The target is Gp37 protein from Betaproteobacteria: MATTVEIIDALVARLQARLPGLLVEYFPERPAEYRLNHPAGALLVSYLGSQFAAPVDAGIVAQPRTLKLSVTVVLRQLNGRTGAVAVLDDVRRALVGYRLPDCRKLQATAERFLGQTSGLWQYAVDLATQGMQIEEDDAADSPILTQVNHEEQP

The starting minibinder is: SRRRGWRLEQRARRIRDDDEDVVRVRDVLRRNGRPVTTFELVVFSESTARAVNRAFRRHAARIAAQ

In silico complex, binder last:
């Protein structure tokens, strides 16, 4: 099954393919220090977390998982065919109905105005999808390294 | 396990081919022909179906071993 990081990488790759005129990258670790280093604008991808439903009845831990993702649109223009509002339409067209690895088709859950800072208009498109969280087998991942107890002699 | 009469049946079938890889998992552990535990789930990849079936197989083995 795909890891969360692999799922996010697939989202970045989808946006890069569908909006090649924009810089697509992970949301910065220091958002207050963010600077737009691209003439047109940027799409910044975030993992907002997951909600886990109760396990299905079977004596195993297999949980429906709702993944919450966000795309922050950063542009110098608000209006017009190349402005932030128009780019939001393009982001939703690229992502709504698209499948990330091991997930249902993406859906949009919110679209929010974040404000303007230093001439940069910012919006977020929040998205959700569904996958699974499933118990791992520790015996399959346990070190094969001989435990001292296993090789100790009487 | 050493318990006689235990049988595990695991089925995973794709139920949509067009634009979504939807897989129905149906697993049944039987003892002497009678269902003891069952599992059914719809998942969105064959990789997820395999992970679920692996987990259920270990669960079934623990039941059969006591």
């Amino acid at each position: 099954m795909a890891t969360t990081v692999e799922i996010i990488d697939a989202l970045v790759a989808r946006l890069q393919a569908r909006l090649p005129g924009l810089l697509v990258e992970y949301f910065p670790e220091r958002p207050a220090e963010y600077r737009l280093n691209h003439p047109a604008g940027a799409l910044l991808v975030s993992y907002l977390g997951s909600q886990f439903a109760a396990p299905v009845d079977a004596g195993i831990v297999a949980q429906p998982r709702t993944l919450k993702l966000s795309v922050t649109v950063v542009l110098r223009q608000l209006n017009g065919r190349t402005g932030a509002v128009a780019v939001l339409d393009d982001v939703r067209r690229a992502l709504v109905g698209y499948r990330l690895p091991d997930c249902r088709k993406l859906q949009a859950t919110a679209e929010r105005f974040l404000g303007q800072t230093s001439g940069l208009w910012q919006y977020a498109v929040d998205l959700a999808t569904q996958g699974m969280q499933i118990e791992e087998d520790d015996a399959a991942d346990s070190p094969i390294l001989t435990q001292v107890n296993h090789e100790e002699q009487p | 396990s050493r318990r006689r009469g235990w049988r595990l049946e695991q089925r995973a079938r794709r139920i949509r081919d067009d634009d979504e890889d939807v897989v129905r998992v149906r697993d049944v552990l039987r003892r002497n022909g009678r269902p003891v535990t069952t599992f059914e789930l719809v998942v969105f990849s064959e990789s997820t179906a395999r992970a679920v079936n692996r987990a259920f197989r270990r669960h079934a083995a623990r039941i059969a071993a006591q």

All structures and effects on binding described here are computed predictions, not measurements.

## Round 1

Binder Asp19, in a loop, forms a salt bridge with target Lys105, while Arg62, on the binder's helix, grazes target Glu135. What does Asp19→Gln + Arg62→Asn do?

Result: The variant ranks higher and becomes the parent, the design on which further mutations are made. Gln19 makes a backbone hydrogen bond to target Lys105, and Asn62 has no stable contact. The binder shifts, bringing its Glu20 and Asp21 to target Arg99. That pairing may explain the gain, though neither mutation can be credited alone.

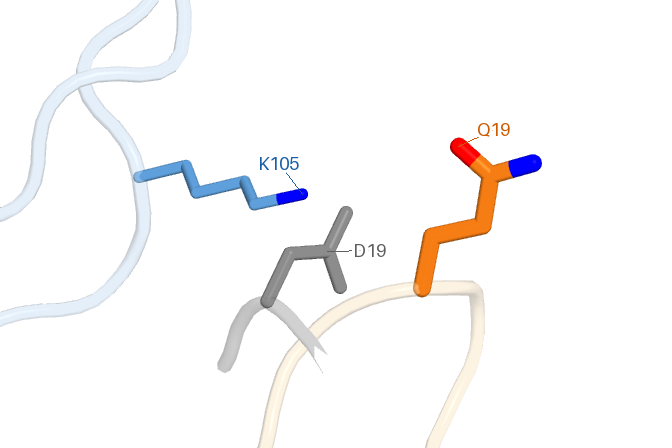
Asp19→Gln near target Lys105, with the old binder overlaid on the new pose (old side chain gray, new orange, target blue). Throughout, dashed lines are the polar contacts of just the one model drawn; a bond that most other predictions lack is treated as absent in the text.

## Round 2

Binder Phe39, in the third strand, rests against target Ala58, and the binder's helical Ala55 against target Ile60 and Glu135. How does Phe39→His + Ala55→Leu fare?

Result: It is predicted to bind far worse, so the parent stays. His39 only brushes target Asp57. Leu55 additionally reaches target Ile134 and Asp137, but binder Ala51 and Val52 lose their packing on target Met1 and Ile134. A polar ring may suit position 39 poorly, or the larger leucine may displace the helix.

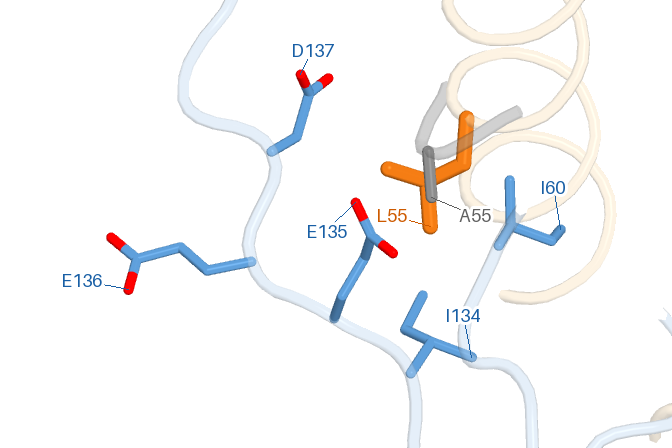
Ala55→Leu among target Ile60, Ile134, Glu135 and Asp137.

## Round 3

Binder Gln19 has a backbone hydrogen bond to target Lys105, and binder Phe39 still lies on target Ala58. What follows from Gln19→Gly + Phe39→Leu?

Result: This pair ranks higher and is carried forward. Gly19 keeps the hydrogen bond, and Leu39 touches target Val56 as well as Ala58. In the shifted pose, binder Asp17 gains a salt bridge with target Arg104. Leucine may fit the small aliphatic patch better, and glycine may let the loop adjust, but their effects are not separated.

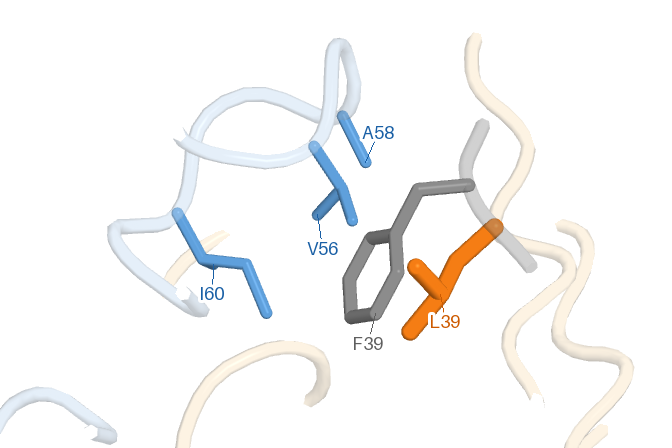
Phe39→Leu beside target Val56, Ala58 and Ile60.

## Round 4

In the binder's second strand, Glu20 forms salt bridges with target Arg99 and Arg104 and hydrogen-bonds to the backbone of target Lys105. Binder Asp21 makes a backbone hydrogen bond to target Arg99. Where does Glu20→Asp + Asp21→Trp rank?

Result: Lower than the parent, which is retained. Trp21 preserves the backbone bond, and Asp20 still pairs with target Arg99, but loses target Arg104 and the hydrogen bond to Lys105. Aspartate is probably too short to span this basic patch, although replacing the acid at position 21 may also matter.

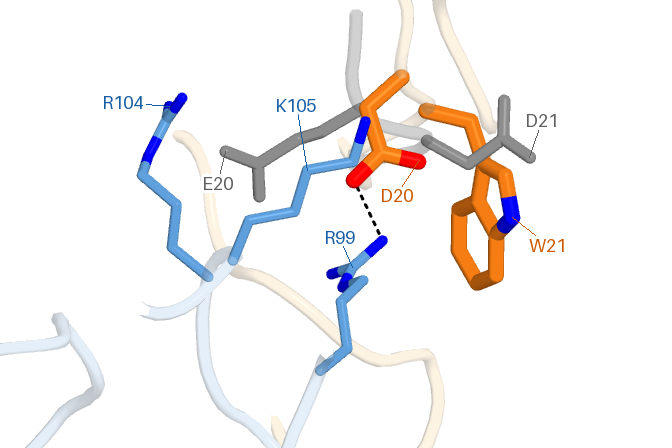
Glu20→Asp + Asp21→Trp with target Arg99, Arg104 and Lys105.

## Round 5

On the binder's helix, Val52 sits against target Ile134, while Ala60 has no lasting partner. What is the effect of Val52→Pro + Ala60→Ser?

Result: The variant ranks far lower and is dropped. It cannot be placed reliably on the target, so its contacts are unknown. Proline is the likelier cause, since it lacks the backbone amide hydrogen that a helix needs.

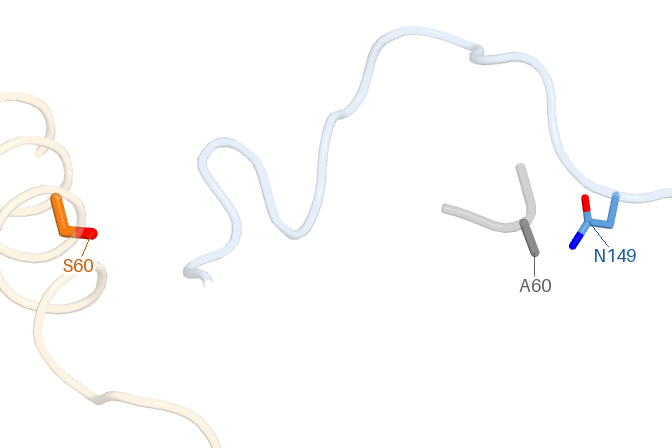
Ala60→Ser near target Asn149, with the variant overlaid on the parent's pose.

## Round 6

Binder Phe44, in the loop before the helix, makes a backbone hydrogen bond to target Arg99 and touches target Cys103, Arg104, Gln130 and Gly131. What happens with Phe44→Pro?

Result: The design is predicted to bind better and becomes the parent. Pro44 keeps the hydrogen bond and trades target Gln130 and Gly131 for Asp102. As the pose moves, binder Asp17 and Val22 add contacts with target Arg104. Proline's rigid ring plausibly holds this loop in a shape that suits the target.

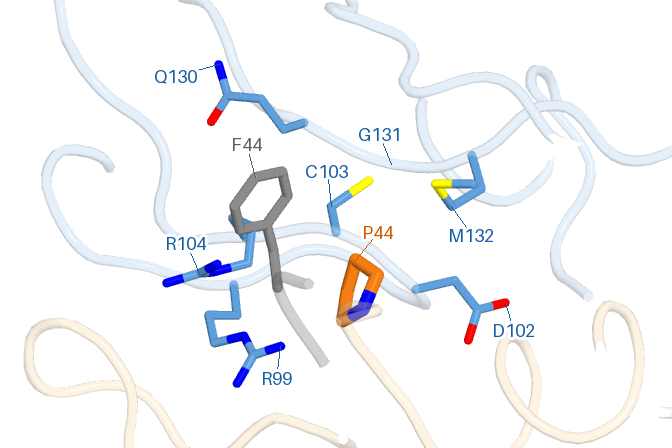
Phe44→Pro amid target residues including Arg99, Asp102, Cys103 and Arg104.

## Round 7

Binder Ala12, in the first strand, has no stable contact, and binder Ala55 meets target Ile60 and Glu135. How does Ala12→Ser + Ala55→His compare?

Result: It ranks lower and is set aside. Ser12 skims the target's C-terminal tail. His55 adds packing against target Ile134, Glu136 and Asp137 and a hydrogen bond to the Glu135 backbone, and the pose shifts. Together with round 2, this suggests that a small residue seats the helix best here, though neither round changes position 55 alone.

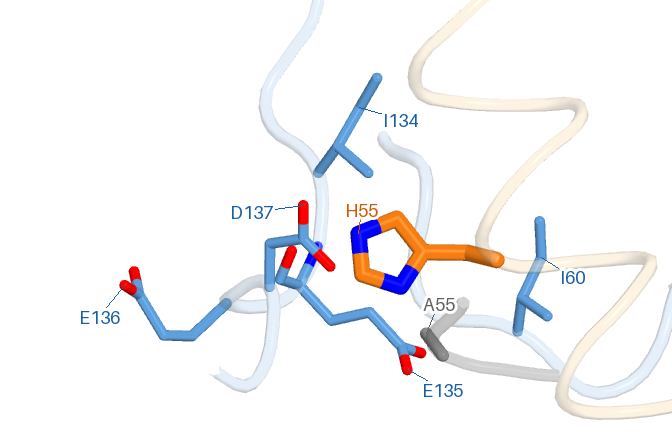
Ala55→His among target Ile60 and Ile134 through Asp137.

## Round 8

Binder Arg13, in the first strand, lacks a regular partner, whereas the binder's helical Arg58 forms salt bridges with target Glu135 and Asp137. What comes of Arg13→Glu + Arg58→Leu?

Result: The ranking is about the same, and the parent stays. Glu13 remains unengaged, and Leu58 keeps only the packing against target Asp137. New contacts, including a salt bridge from binder Arg54 to that aspartate, may compensate, or the original bridges may contribute little.

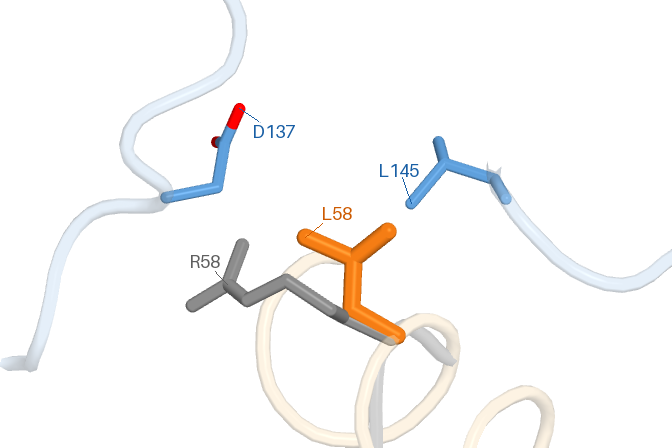
Arg58→Leu near target Asp137 and Leu145, with the old binder overlaid on the new pose.

## Round 9

Neither Ile15 in the binder's first strand nor Arg50 in its helix consistently touches the target. Does Ile15→Ser + Arg50→Ile alter predicted binding?

Result: Hardly at all, and the pair is not kept. The new residues also stay out of contact, which probably explains the tolerance, even though binder Gly19 and Val43 lose contacts.

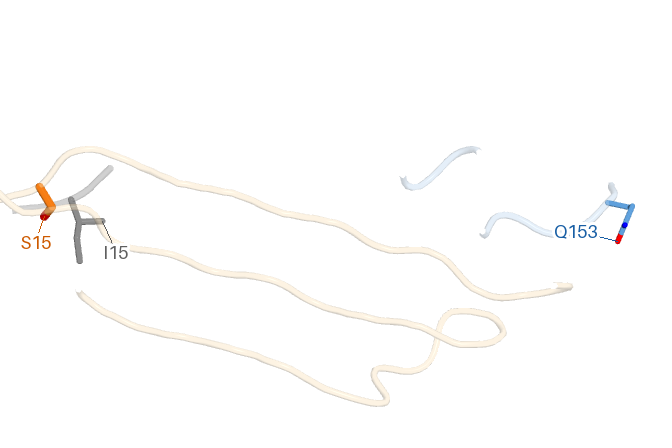
Ile15→Ser with target Gln153.

## Round 10

Binder Arg58 pairs its charge with target Glu135 and Asp137. What does Arg58→Gln do by itself?

Result: It ranks about level with the parent, which stands. Gln58 lies against target Asp137 without salt bridges. As leucine is tolerated too, the charge seems dispensable, perhaps because water competes for these ion pairs.

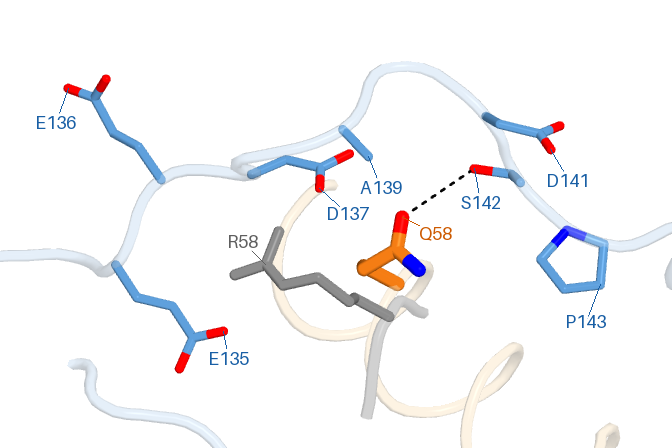
Arg58→Gln beside target residues including Glu135, Glu136 and Asp137.

## Round 11

Binder Glu46, at the start of the helix, holds no steady contact. How does Glu46→Ile rank?

Result: Much like the parent, so it is not adopted. Ile46 finds no partner either, and presumably has nothing to bury its hydrophobic surface against. Binder Arg57 gains a hydrogen bond to target His150 without evident benefit.

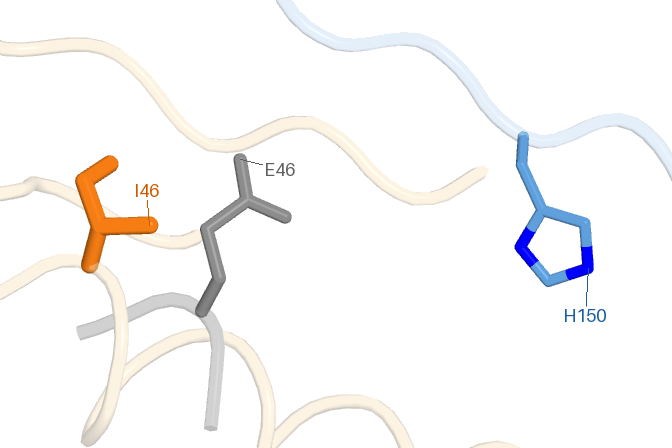
Glu46→Ile with target His150.

## Round 12

In the parent, the binder's helical Arg54 has no persistent target contact. What if Arg54→Gly removes its side chain?

Result: Predicted binding is essentially unchanged, and the parent remains. Gly54 has no stable contact. The salt bridge from binder Arg58 to target Glu135 disappears, while binder Arg11 pairs with target Glu151. Glycine often weakens helices, but no cost is apparent here.

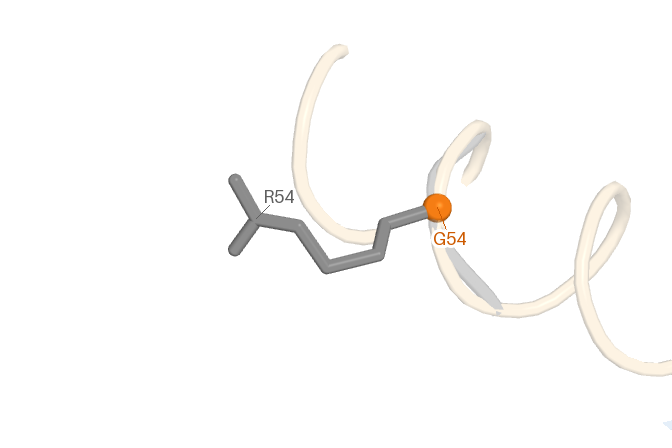
Arg54→Gly, with the old binder overlaid on the new pose and no target residue nearby.

## Round 13

Binder Arg14, in the first strand, does not reliably reach the target. Does Arg14→Tyr make a difference?

Result: The rank scarcely moves, leaving the parent in place. Despite a shift in pose, Tyr14 is also unengaged, so its aromatic ring likely has nothing to contribute.

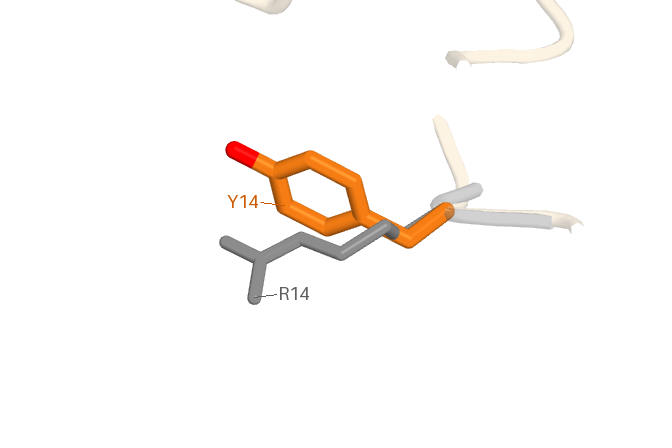
Arg14→Tyr, with the old binder overlaid on the new pose and no target residue in range.

## Round 14

Binder Arg13 and Glu46 both lack stable target partners. What is predicted for Arg13→His + Glu46→Gly?

Result: A near tie, so the parent is kept. His13 packs against target Gln153 and binder Arg14 against target Pro154, while Gly46 stays free. These contacts at the target's very end may be too mobile to help.

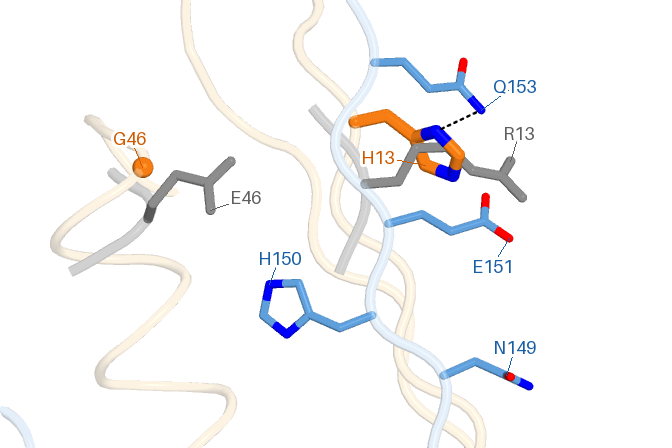
Arg13→His + Glu46→Gly with target Asn149, His150, Glu151 and Gln153.

## Round 15

Glu9 in the binder's first strand and Arg54 in its helix make no lasting target contacts. How do the charge reversals Glu9→Lys + Arg54→Glu fare?

Result: The variant is predicted to bind about as well as the parent and is not carried forward. Neither new residue engages the target, suggesting that charge matters little at these positions.

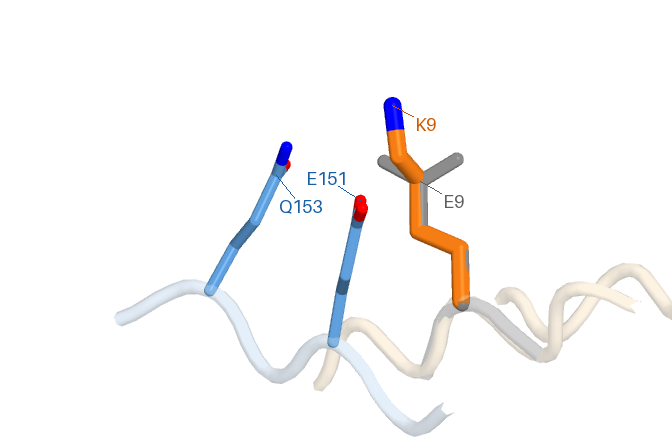
Glu9→Lys near target Glu151 and Gln153, with the old binder overlaid on the new pose.

## Round 16

Binder Glu9 and its strand neighbor Gln10 have no firm hold on the target. Where does Glu9→Arg + Gln10→Val land?

Result: Roughly alongside the parent, which stays. Arg9 rests on target Glu151, and Val10 grazes target His150 through Glu152. Touching the target's tail again seems to add little.

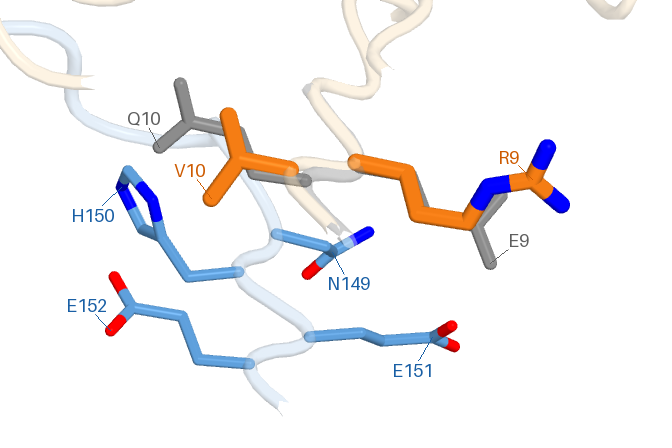
Glu9→Arg + Gln10→Val near target Asn149 through Glu152, with the old binder overlaid on the new pose.

## Round 17

Early in the binder's helix, Glu46 is unpartnered and Ser47 hydrogen-bonds to the backbone of target Met1. What does Glu46→Asp + Ser47→Asp bring?

Result: No appreciable change in rank, and the parent is retained. Asp46 has no stable contact, while Asp47 loses the hydrogen bond and sits near the like-charged target Asp102. The contacts do not explain why this is tolerated.

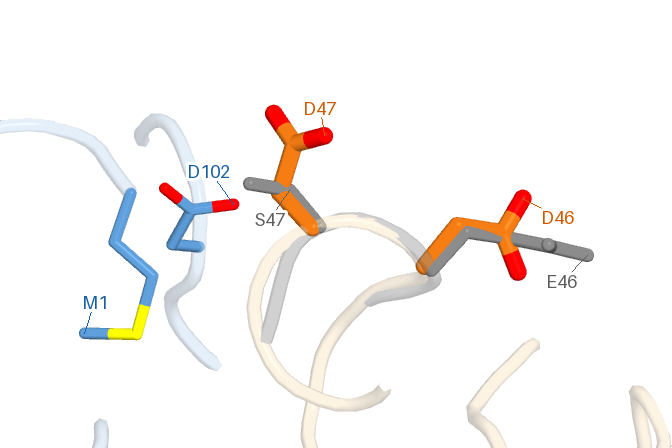
Glu46→Asp + Ser47→Asp near target Met1 and Asp102, with the old binder overlaid on the new pose.

## What the predictions favor

The best design is that of round 6, which differs from the start by Asp19→Gly + Phe39→Leu + Phe44→Pro + Arg62→Asn. It ranks far higher than the start, and its interface is modelled with confidence.

Its sequence is: SRRRGWRLEQRARRIRDDGEDVVRVRDVLRRNGRPVTTLELVVPSESTARAVNRAFRRHAANIAAQ

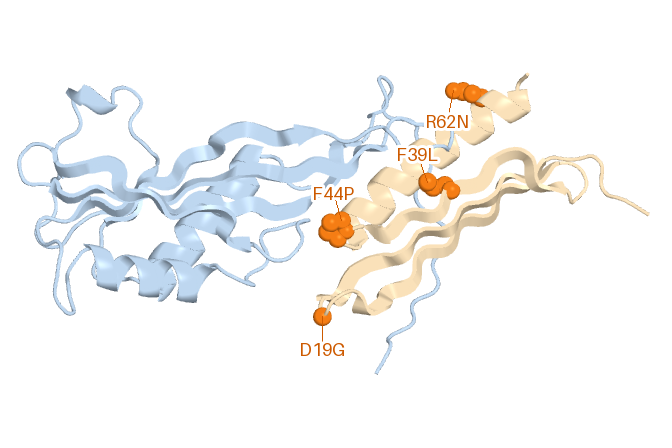
The final complex, with the target pale blue, the binder pale orange and side chains that differ from the start as orange spheres.

Against the target's basic Arg99, Arg104 and Lys105, the predictions favor acidic binder residues: Asp17 and a full-length Glu20, supported by backbone hydrogen bonds from Gly19 and Asp21. In the adjoining binder loop they prefer proline to phenylalanine at position 44, the only gain traced to a single mutation, with Ser45 hydrogen-bonding to target Asp102.

The nonpolar surface is matched by modest aliphatic side chains. Binder Leu39 and Leu41 cover target Val56, binder Val43 and Thr48 meet target Met132, and binder Ala51 and Val52 lie on target Ile134. Binder Ala55 and His59 complete the packing at target Ile60.

The changes to avoid, each inferred from paired mutations, are proline within the contacting helix, bulk at binder position 55, histidine at 39, and shortening Glu20 while placing tryptophan at 21. The predictions are largely indifferent to the charge at binder position 58 and to extra contacts with the target's tail.